# Substitutions in a nanobody designed against the quinol monooxygenase YgiN

The target was the quinol monooxygenase YgiN from Flavobacteriaceae, possibly a single domain of it.

Target sequence: MEKVIIAQISVQASKTEAFLKLAKTMVAQSNAEAGCLQYRLLNEVDKETEFLFHEKYVNAEAIEIHNASEHFLDFVKNITPLLAKEPIIEVF

Starting nanobody, numbered sequentially along the chain rather than by an antibody scheme: QVQLQESGGGLVQAGGSLRLSCAASGRTSKLYVMGWFRQAPGKEREFVTAIWGSGGYTNYADSVKGRFTISRDNAKNTAYLQMNSLKPEDTAVYYCAGLLIYEKSSIRLRMYWGQGTQVTVSS

Predicted starting complex, target first:
Amino acid sequence: MEKVIIAQISVQASKTEAFLKLAKTMVAQSNAEAGCLQYRLLNEVDKETEFLFHEKYVNAEAIEIHNASEHFLDFVKNITPLLAKEPIIEVF
Amino acid sequence: QVQLQESGGGLVQAGGSLRLSCAASGRTSKLYVMGWFRQAPGKEREFVTAIWGSGGYTNYADSVKGRFTISRDNAKNTAYLQMNSLKPEDTAVYYCAGLLIYEKSSIRLRMYWGQGTQVTVSS
Repeated sequence: MEKVIIAQISVQASKTEAFLKLAKTMVAQSNAEAGCLQYRLLNEVDKETEFLFHEKYVNAEAIEIHNASEHFLDFVKNITPLLAKEPIIEVF
Repeated sequence: QVQLQESGGGLVQAGGSLRLSCAASGRTSKLYVMGWFRQAPGKEREFVTAIWGSGGYTNYADSVKGRFTISRDNAKNTAYLQMNSLKPEDTAVYYCAGLLIYEKSSIRLRMYWGQGTQVTVSS
């Protein structure tokens, strides 16, 4: 059963360029995963520091593979000092 | 809160083997991913390996594939890293990492780190 993830990310004002560099690599690598149907990065209108990842996976196992991937774990490690607050993640 | 404690580091000659352990304690029921990063002198901390909680998926950095094996004992909340055919280039402080995801009303993404254990591979 397909799964959708929505991740809300708030970045510190001076750190958006650094975040975007990392996030673009994350998007490319995540879309290359066999179980990932879609991985998009969106920016909220008029809020340059507010981002949203819209992710789609073939099933729950695909999410497990994503969560143990090198690119995901590197991403989490590297963006943590750039965040203004903890990410909010929802799974549907 | 989750606490991670590494053990098993030390000095070993090239070609030798070493086994690292990472024991997780505290609120571990949502610790879905465990893994290892390492940091050599003068370098950034880099990914080594990770394992999903059921043991169904493992991933390895190219530099360690075929030489390192990660495993996990969920009853003990402990991850193990078997390191074979060690090379001087493997010398680093090895950090256990754990990813905790809460499932109730909101999912929070939290990565926890151990204090690190030194692995030194002499030629």

All structures and effects on binding described here are predictions, presumably reasonable ones, and none was measured.

## V33Y and W52K

The first variant, V33Y with W52K, was predicted to be very harmful relative to the starting design, which remained the parent sequence. Val33 in CDR1 had rested against the target's Asn67, Ala68 and Leu73, and Trp52 in CDR2 against its Glu64. The variant could not be placed reliably on the target, so its contacts were unknown. Tyrosine may have been too large for the space valine occupied, but the lysine could also have been responsible.

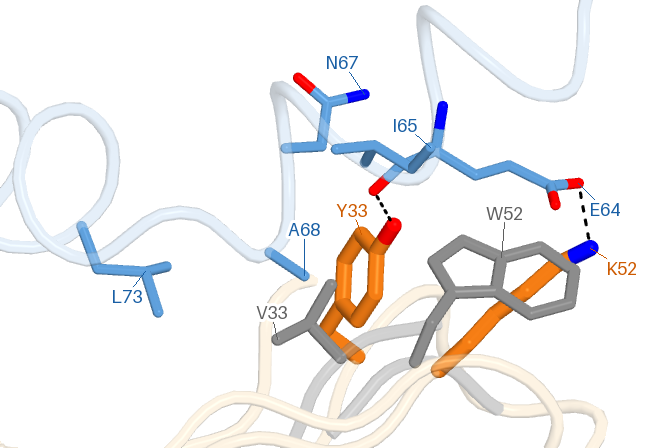
V33Y and W52K near target Glu64, Asn67, Ala68 and Leu73, with old side chains in gray, new ones in orange and target residues in blue. The close-ups each come from a single predicted structure, whose polar contacts are dashed; the description keeps to bonds found in a majority of the models.

## S105Q and S106P

Together, S105Q and S106P in CDR3 were predicted to be very helpful, and both entered the parent sequence. Ser105 had made no consistent contact, and Ser106 only grazed the target's Ile89. Gln105 lay against target Glu90 and Val91 and hydrogen-bonded to the Val91 backbone, while Pro106 packed against target Ile88. Elsewhere, Val33 lost touch with target Asn67. The longer glutamine and the rigid, nonpolar proline plausibly fitted the loop more closely to this target strand, although their contributions could not be separated.

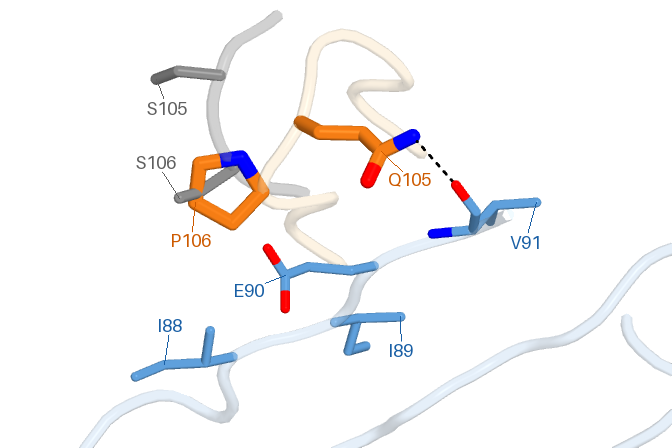
S105Q and S106P beside target Ile88, Ile89, Glu90 and Val91.

## W52S and I107R

A further helpful effect was predicted for W52S with I107R, and this variant became the parent sequence. Trp52 had leaned on target Glu64 and Asn67. Ser52 stayed against Glu64 and hydrogen-bonded to it, as the nanobody's Ser54 now did through both side chain and backbone. In CDR3, Arg107 kept the main-chain hydrogen bond to target Ile89 but gave up isoleucine's packing on Ile89 and Val91. Small hydroxyl groups around the glutamate may have outweighed this loss and that of nanobody contacts with target Ala68 and Glu90.

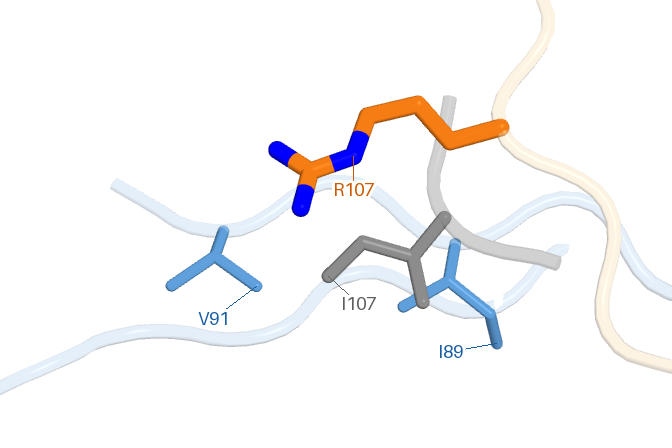
I107R beside target Ile89 and Val91.

## L99M and R107W

L99M with R107W was predicted to be harmless but no improvement, and the parent sequence was kept. Leu99 in CDR3 had touched target Phe72, and methionine reached Val76 as well. Trp107 preserved the main-chain bond to target Ile89 and added packing there, while Arg108 lost its hydrogen bond to the backbone of target Glu86. Additional nonpolar contact thus brought no net benefit.

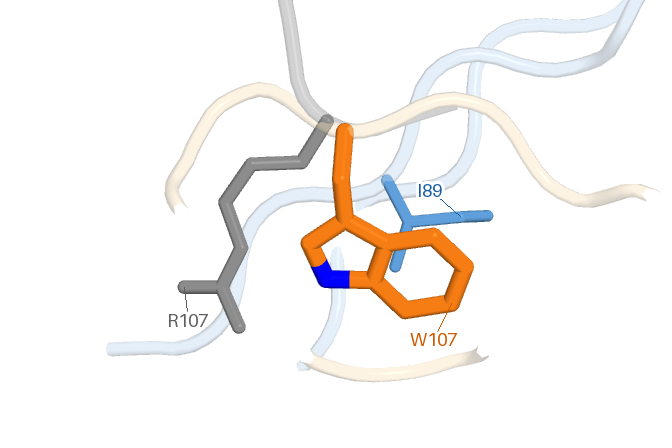
R107W beside target Ile89.

## Y32W and R108S

The prediction for Y32W with R108S was likewise harmless, and neither was retained. Tyr32 in CDR1 had packed against target Asn67 and hydrogen-bonded to it, whereas tryptophan only packed. Arg108 had bonded to the backbone of target Glu86 and lain against Glu86 and Ile88; serine made just a hydrogen bond to Glu86. Neither the tyrosine hydroxyl nor the long arginine appeared essential.

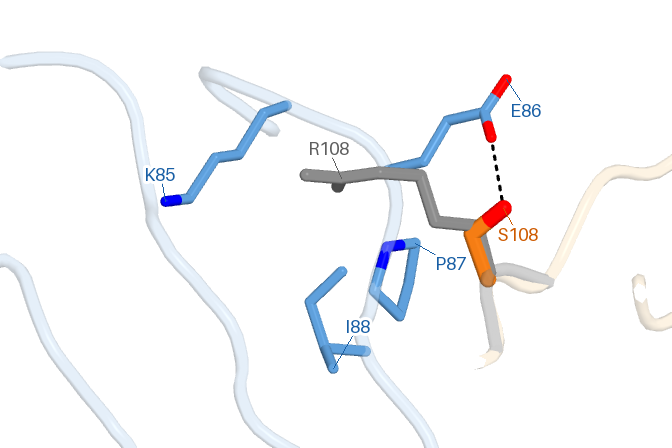
R108S near target Lys85, Glu86, Pro87 and Ile88.

## R108G and R110S

Removing two CDR3 arginines, through R108G and R110S, was predicted to be harmless and left the parent sequence in place. Gly108 merely brushed target Glu86 and Pro87, and Ser110 replaced a salt bridge to Glu86 with a hydrogen bond. Leu109 also lost its main-chain bond to target Pro87, while Gln105 regained contact with target Glu90 and Val91. Charge pairing with this target loop seemed to matter little, perhaps because water competes for such groups.

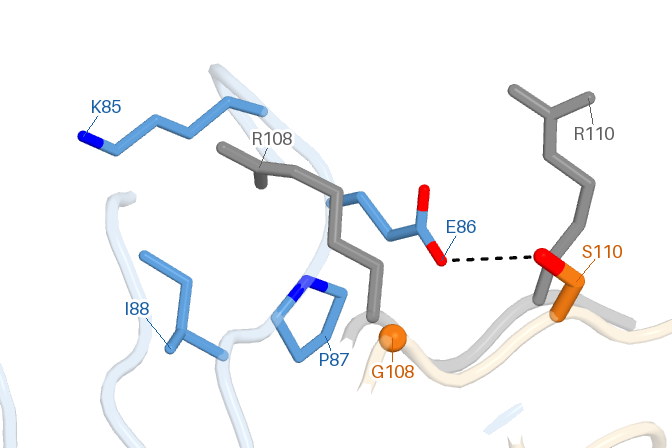
R108G and R110S near target Lys85, Glu86, Pro87 and Ile88.

## G56R and L99I

G56R combined with L99I was predicted to be helpful, and both were carried into the parent sequence. Gly56 in CDR2 had no steady partner, whereas arginine formed a salt bridge with target Glu64. Ile99 extended leucine's contact with target Phe72 to Val76, and Ala50 gained contact with target Leu73. Either the charge pair or a closer fit to the helix could have been responsible, although methionine at 99 had also reached Val76 without evident benefit.

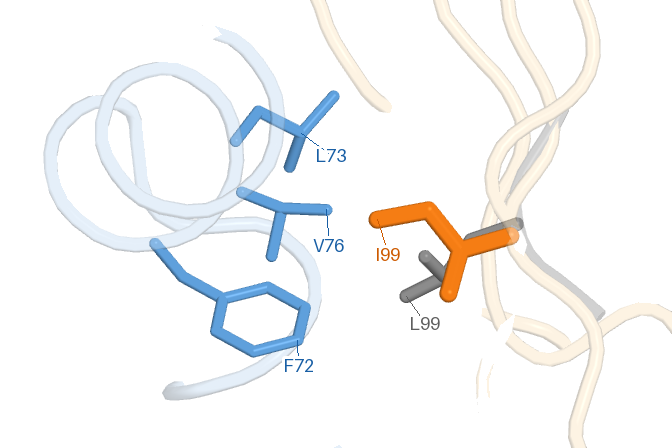
L99I beside target Phe72, Leu73 and Val76.

## A50Y and R107T

The variant with A50Y and R107T was predicted to be strongly harmful and was discarded. Ala50 in CDR2 had fitted against target Ala68 and Leu73, but tyrosine touched only Leu73. Thr107 kept the main-chain bond to target Ile89 and packed against it, while Ile101 lost its contact with that residue. Since position 107 had accommodated isoleucine, arginine and tryptophan, crowding by the ring at 50 was the likelier cause.

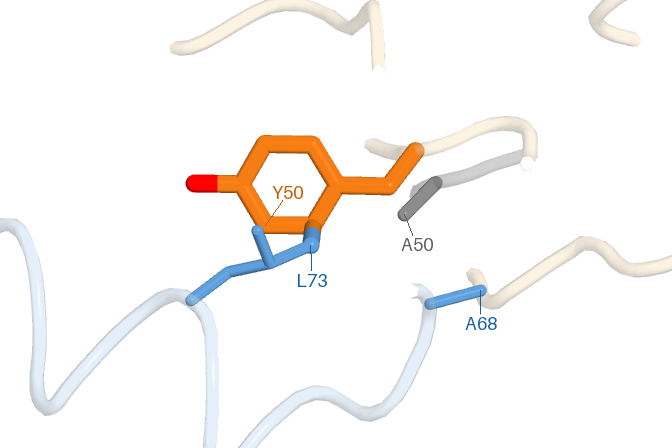
A50Y beside target Ala68 and Leu73.

## R56N and R110K

R56N with R110K made little difference, a predicted harmless change that was not adopted. Lys110 reproduced arginine's packing and salt bridge with target Glu86. Asn56 lost the salt bridge to target Glu64 and found no other steady contact. That bridge therefore seemed dispensable, which weakened it as an explanation for the earlier gain.

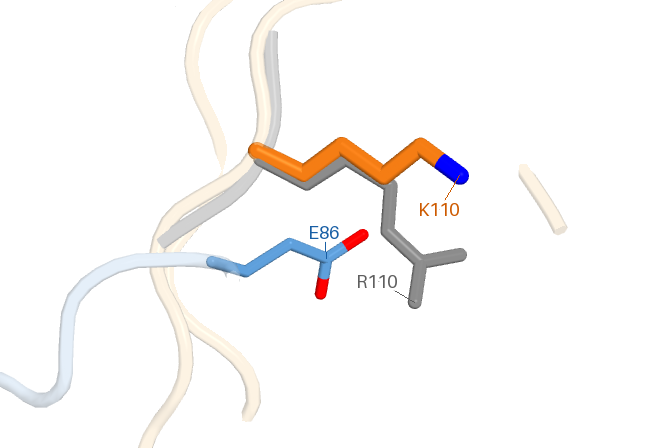
R110K beside target Glu86.

## V33L and R110K

When paired with V33L, R110K gave a variant predicted to be harmful, so the parent sequence stood. Lys110 again kept the interactions with target Glu86. Leu33 added target Ala68 and Phe72 to valine's contacts with Asn67 and Leu73. The lysine had been tolerated before, which pointed to the leucine. Its wider contacts did not explain the decline, though a larger side chain may have strained a close fit.

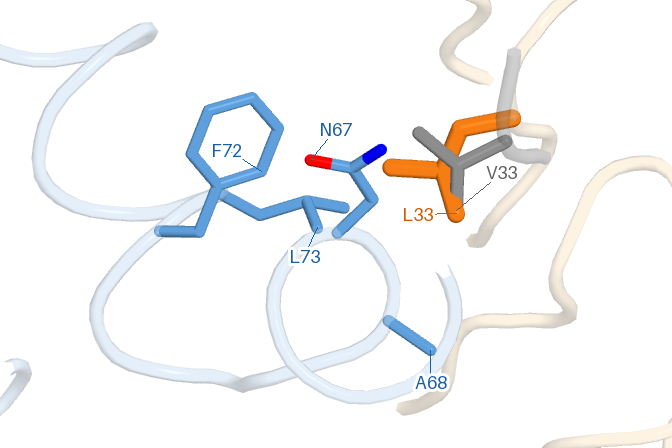
V33L among target Asn67, Ala68, Phe72 and Leu73.

## A50K and I51V

A very harmful effect was predicted for A50K with I51V, and both were dropped. Ile51 in CDR2 had only skimmed target Ala68, whereas Ala50 sat against Ala68 and Leu73. No trustworthy arrangement of the complex emerged. A long, charged lysine would be expected to suit this nonpolar site poorly, consistent with the tyrosine result, although I51V was not tested alone.

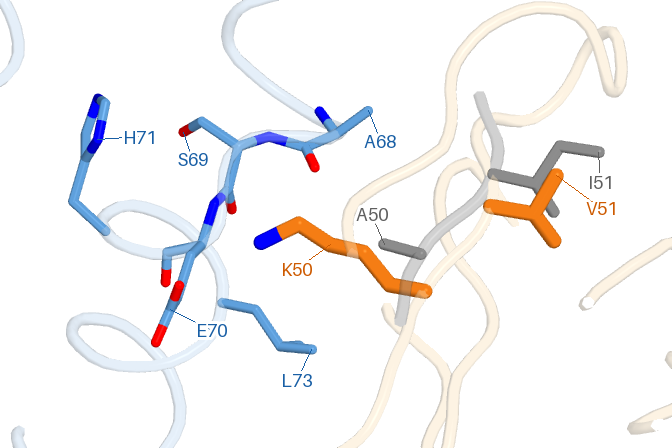
A50K and I51V near target Ala68, Ser69, Glu70, His71 and Leu73.

## S52T and Y57D

S52T and Y57D, both in CDR2, were together predicted to be severely harmful and were not kept. Thr52 still touched target Glu64 but lacked serine's hydrogen bond, and Ser54 lost its backbone bond to the same residue. Tyr57 had covered target Glu61, Glu64 and Ile65; aspartate packed only against Ile65 and brought a negative charge close to Glu61. Repulsion and weaker hydrogen bonding may both have contributed.

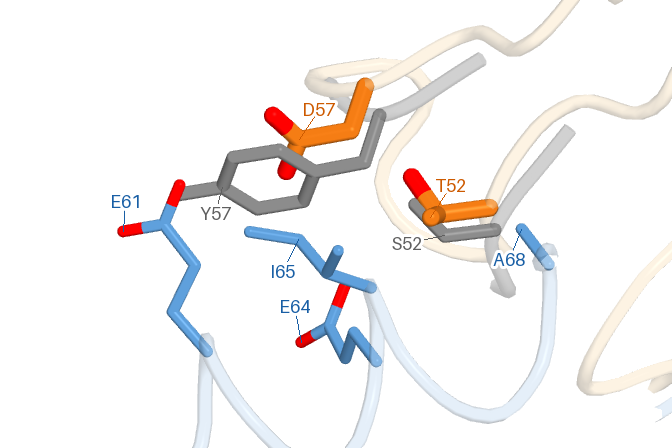
Y57D and S52T near target Glu61, Glu64, Ile65 and Ala68.

## S52V and L109F

Also predicted to be very harmful was S52V with L109F, which left the parent sequence unchanged. Val52 touched target Glu64 but had no hydroxyl to offer it, and the Ser54 backbone bond again disappeared. Leu109 in CDR3 had packed against target Ile89 and made a main-chain bond to Pro87. Phenylalanine touched Val76, Pro87 and Ile89 but lost that bond. Both backbone bonds had been absent from better-faring designs, so poor fit of either new side chain may have mattered more.

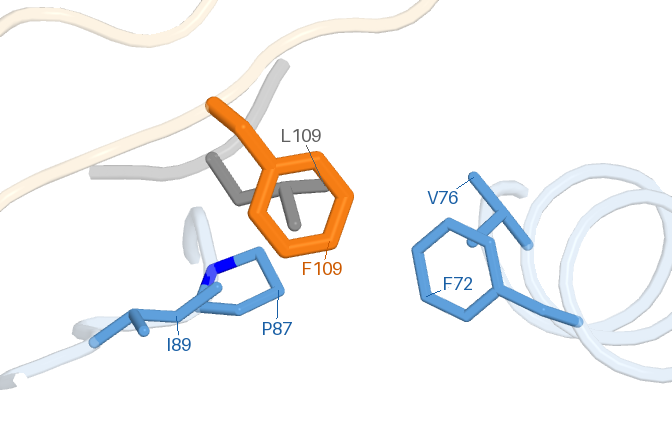
L109F among target Phe72, Val76, Pro87 and Ile89.

## Y32T and R56L

For Y32T with R56L the prediction was harmless, and the parent sequence was retained. Thr32 scarcely reached target Asn67, against which tyrosine had packed, and Leu56 lost the salt bridge to target Glu64 without replacing it. CDR3 shed some contacts with target Glu86 and Ile88 but gained others with Leu73, Val76 and Ile89. Positions 32 and 56 again appeared permissive.

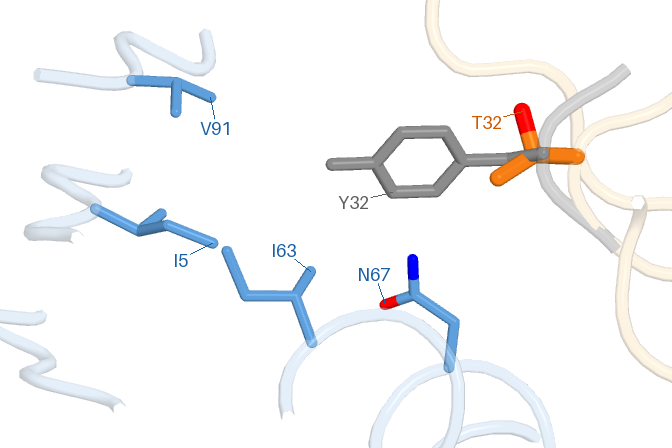
Y32T near target Ile5, Ile63, Asn67 and Val91.

## V33Y and L109I

V33Y, this time with L109I, was predicted to be highly harmful and was rejected. Tyr33 kept valine's contact with target Leu73 but not with Asn67, and Ile109 stayed against target Ile89 without the main-chain bond to Pro87. Ala50 also lost target Ala68, and Ile99 lost target Phe72 and Val76. The tyrosine may have pushed the nanobody off the helix, in keeping with every enlargement at 33, though L109I could have shared the blame.

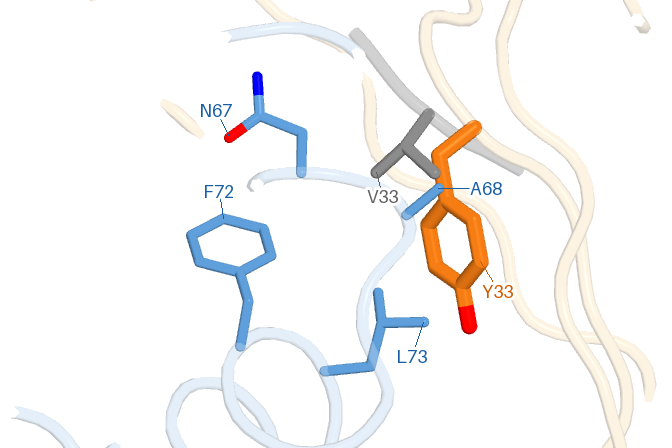
V33Y near target Asn67, Ala68, Phe72 and Leu73.

## Y57R and R108Y

Y57R with R108Y was predicted to be harmless, without displacing the parent sequence. Arg57 maintained tyrosine's packing on target Glu61, Glu64 and Ile65 and added a salt bridge to Glu61, but the Ser54 backbone bond and Arg56 salt bridge to target Glu64 were lost. Tyr108 lay against target Glu86 and Ile88 without arginine's hydrogen bond. Unlike aspartate, a long, positive side chain seemed compatible with the acidic surface facing position 57.

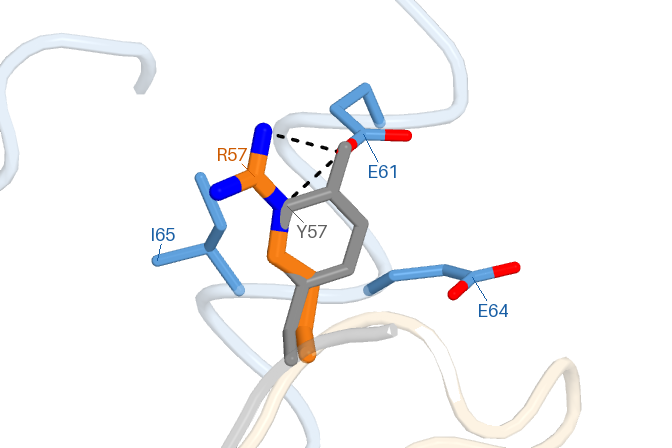
Y57R beside target Glu61, Glu64 and Ile65.

## The resulting design and what the target favored

The best design carried W52S, G56R, L99I, S105Q, S106P and I107R. It was predicted to be far better than the starting nanobody, with a confidently modelled interface.

Final sequence: QVQLQESGGGLVQAGGSLRLSCAASGRTSKLYVMGWFRQAPGKEREFVTAISGSGRYTNYADSVKGRFTISRDNAKNTAYLQMNSLKPEDTAVYYCAGILIYEKQPRRLRMYWGQGTQVTVSS

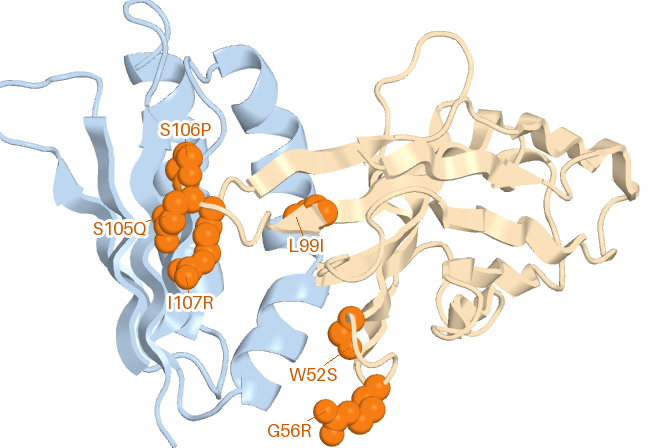
The final complex, with the target in pale blue, the nanobody in pale orange and side chains that differ from the start as orange spheres.

The predictions favored a close, largely nonpolar fit to the target's helical surface from Asn67 to Lys77. Small side chains, Val33 and Ala50, suited the area around target Leu73, with Ile99 against target Phe72 and Val76. Nanobody Phe37, Phe47, Met111 and Trp113 completed this face but were never varied. At the acidic patch of target Glu61 and Glu64, the favored residues were a small hydrogen-bonding serine at 52, supported by Ser54, and tyrosine or arginine at 57.

Along the target's Pro87 to Ile89, the predictions favored Pro106, Leu109 and a main-chain bond from position 107, whose side chain could vary. Gln105 arrived with the proline but had no steady contact in the final model. Positions 32, 56, 108 and 110 were tolerant, and their salt bridges appeared optional.

Because substitutions came in pairs, the cautions remained inferences. The predictions argued most consistently against larger residues at 33 and 50, and less cleanly against aspartate at 57, threonine, valine or lysine at 52, and phenylalanine or isoleucine at 109.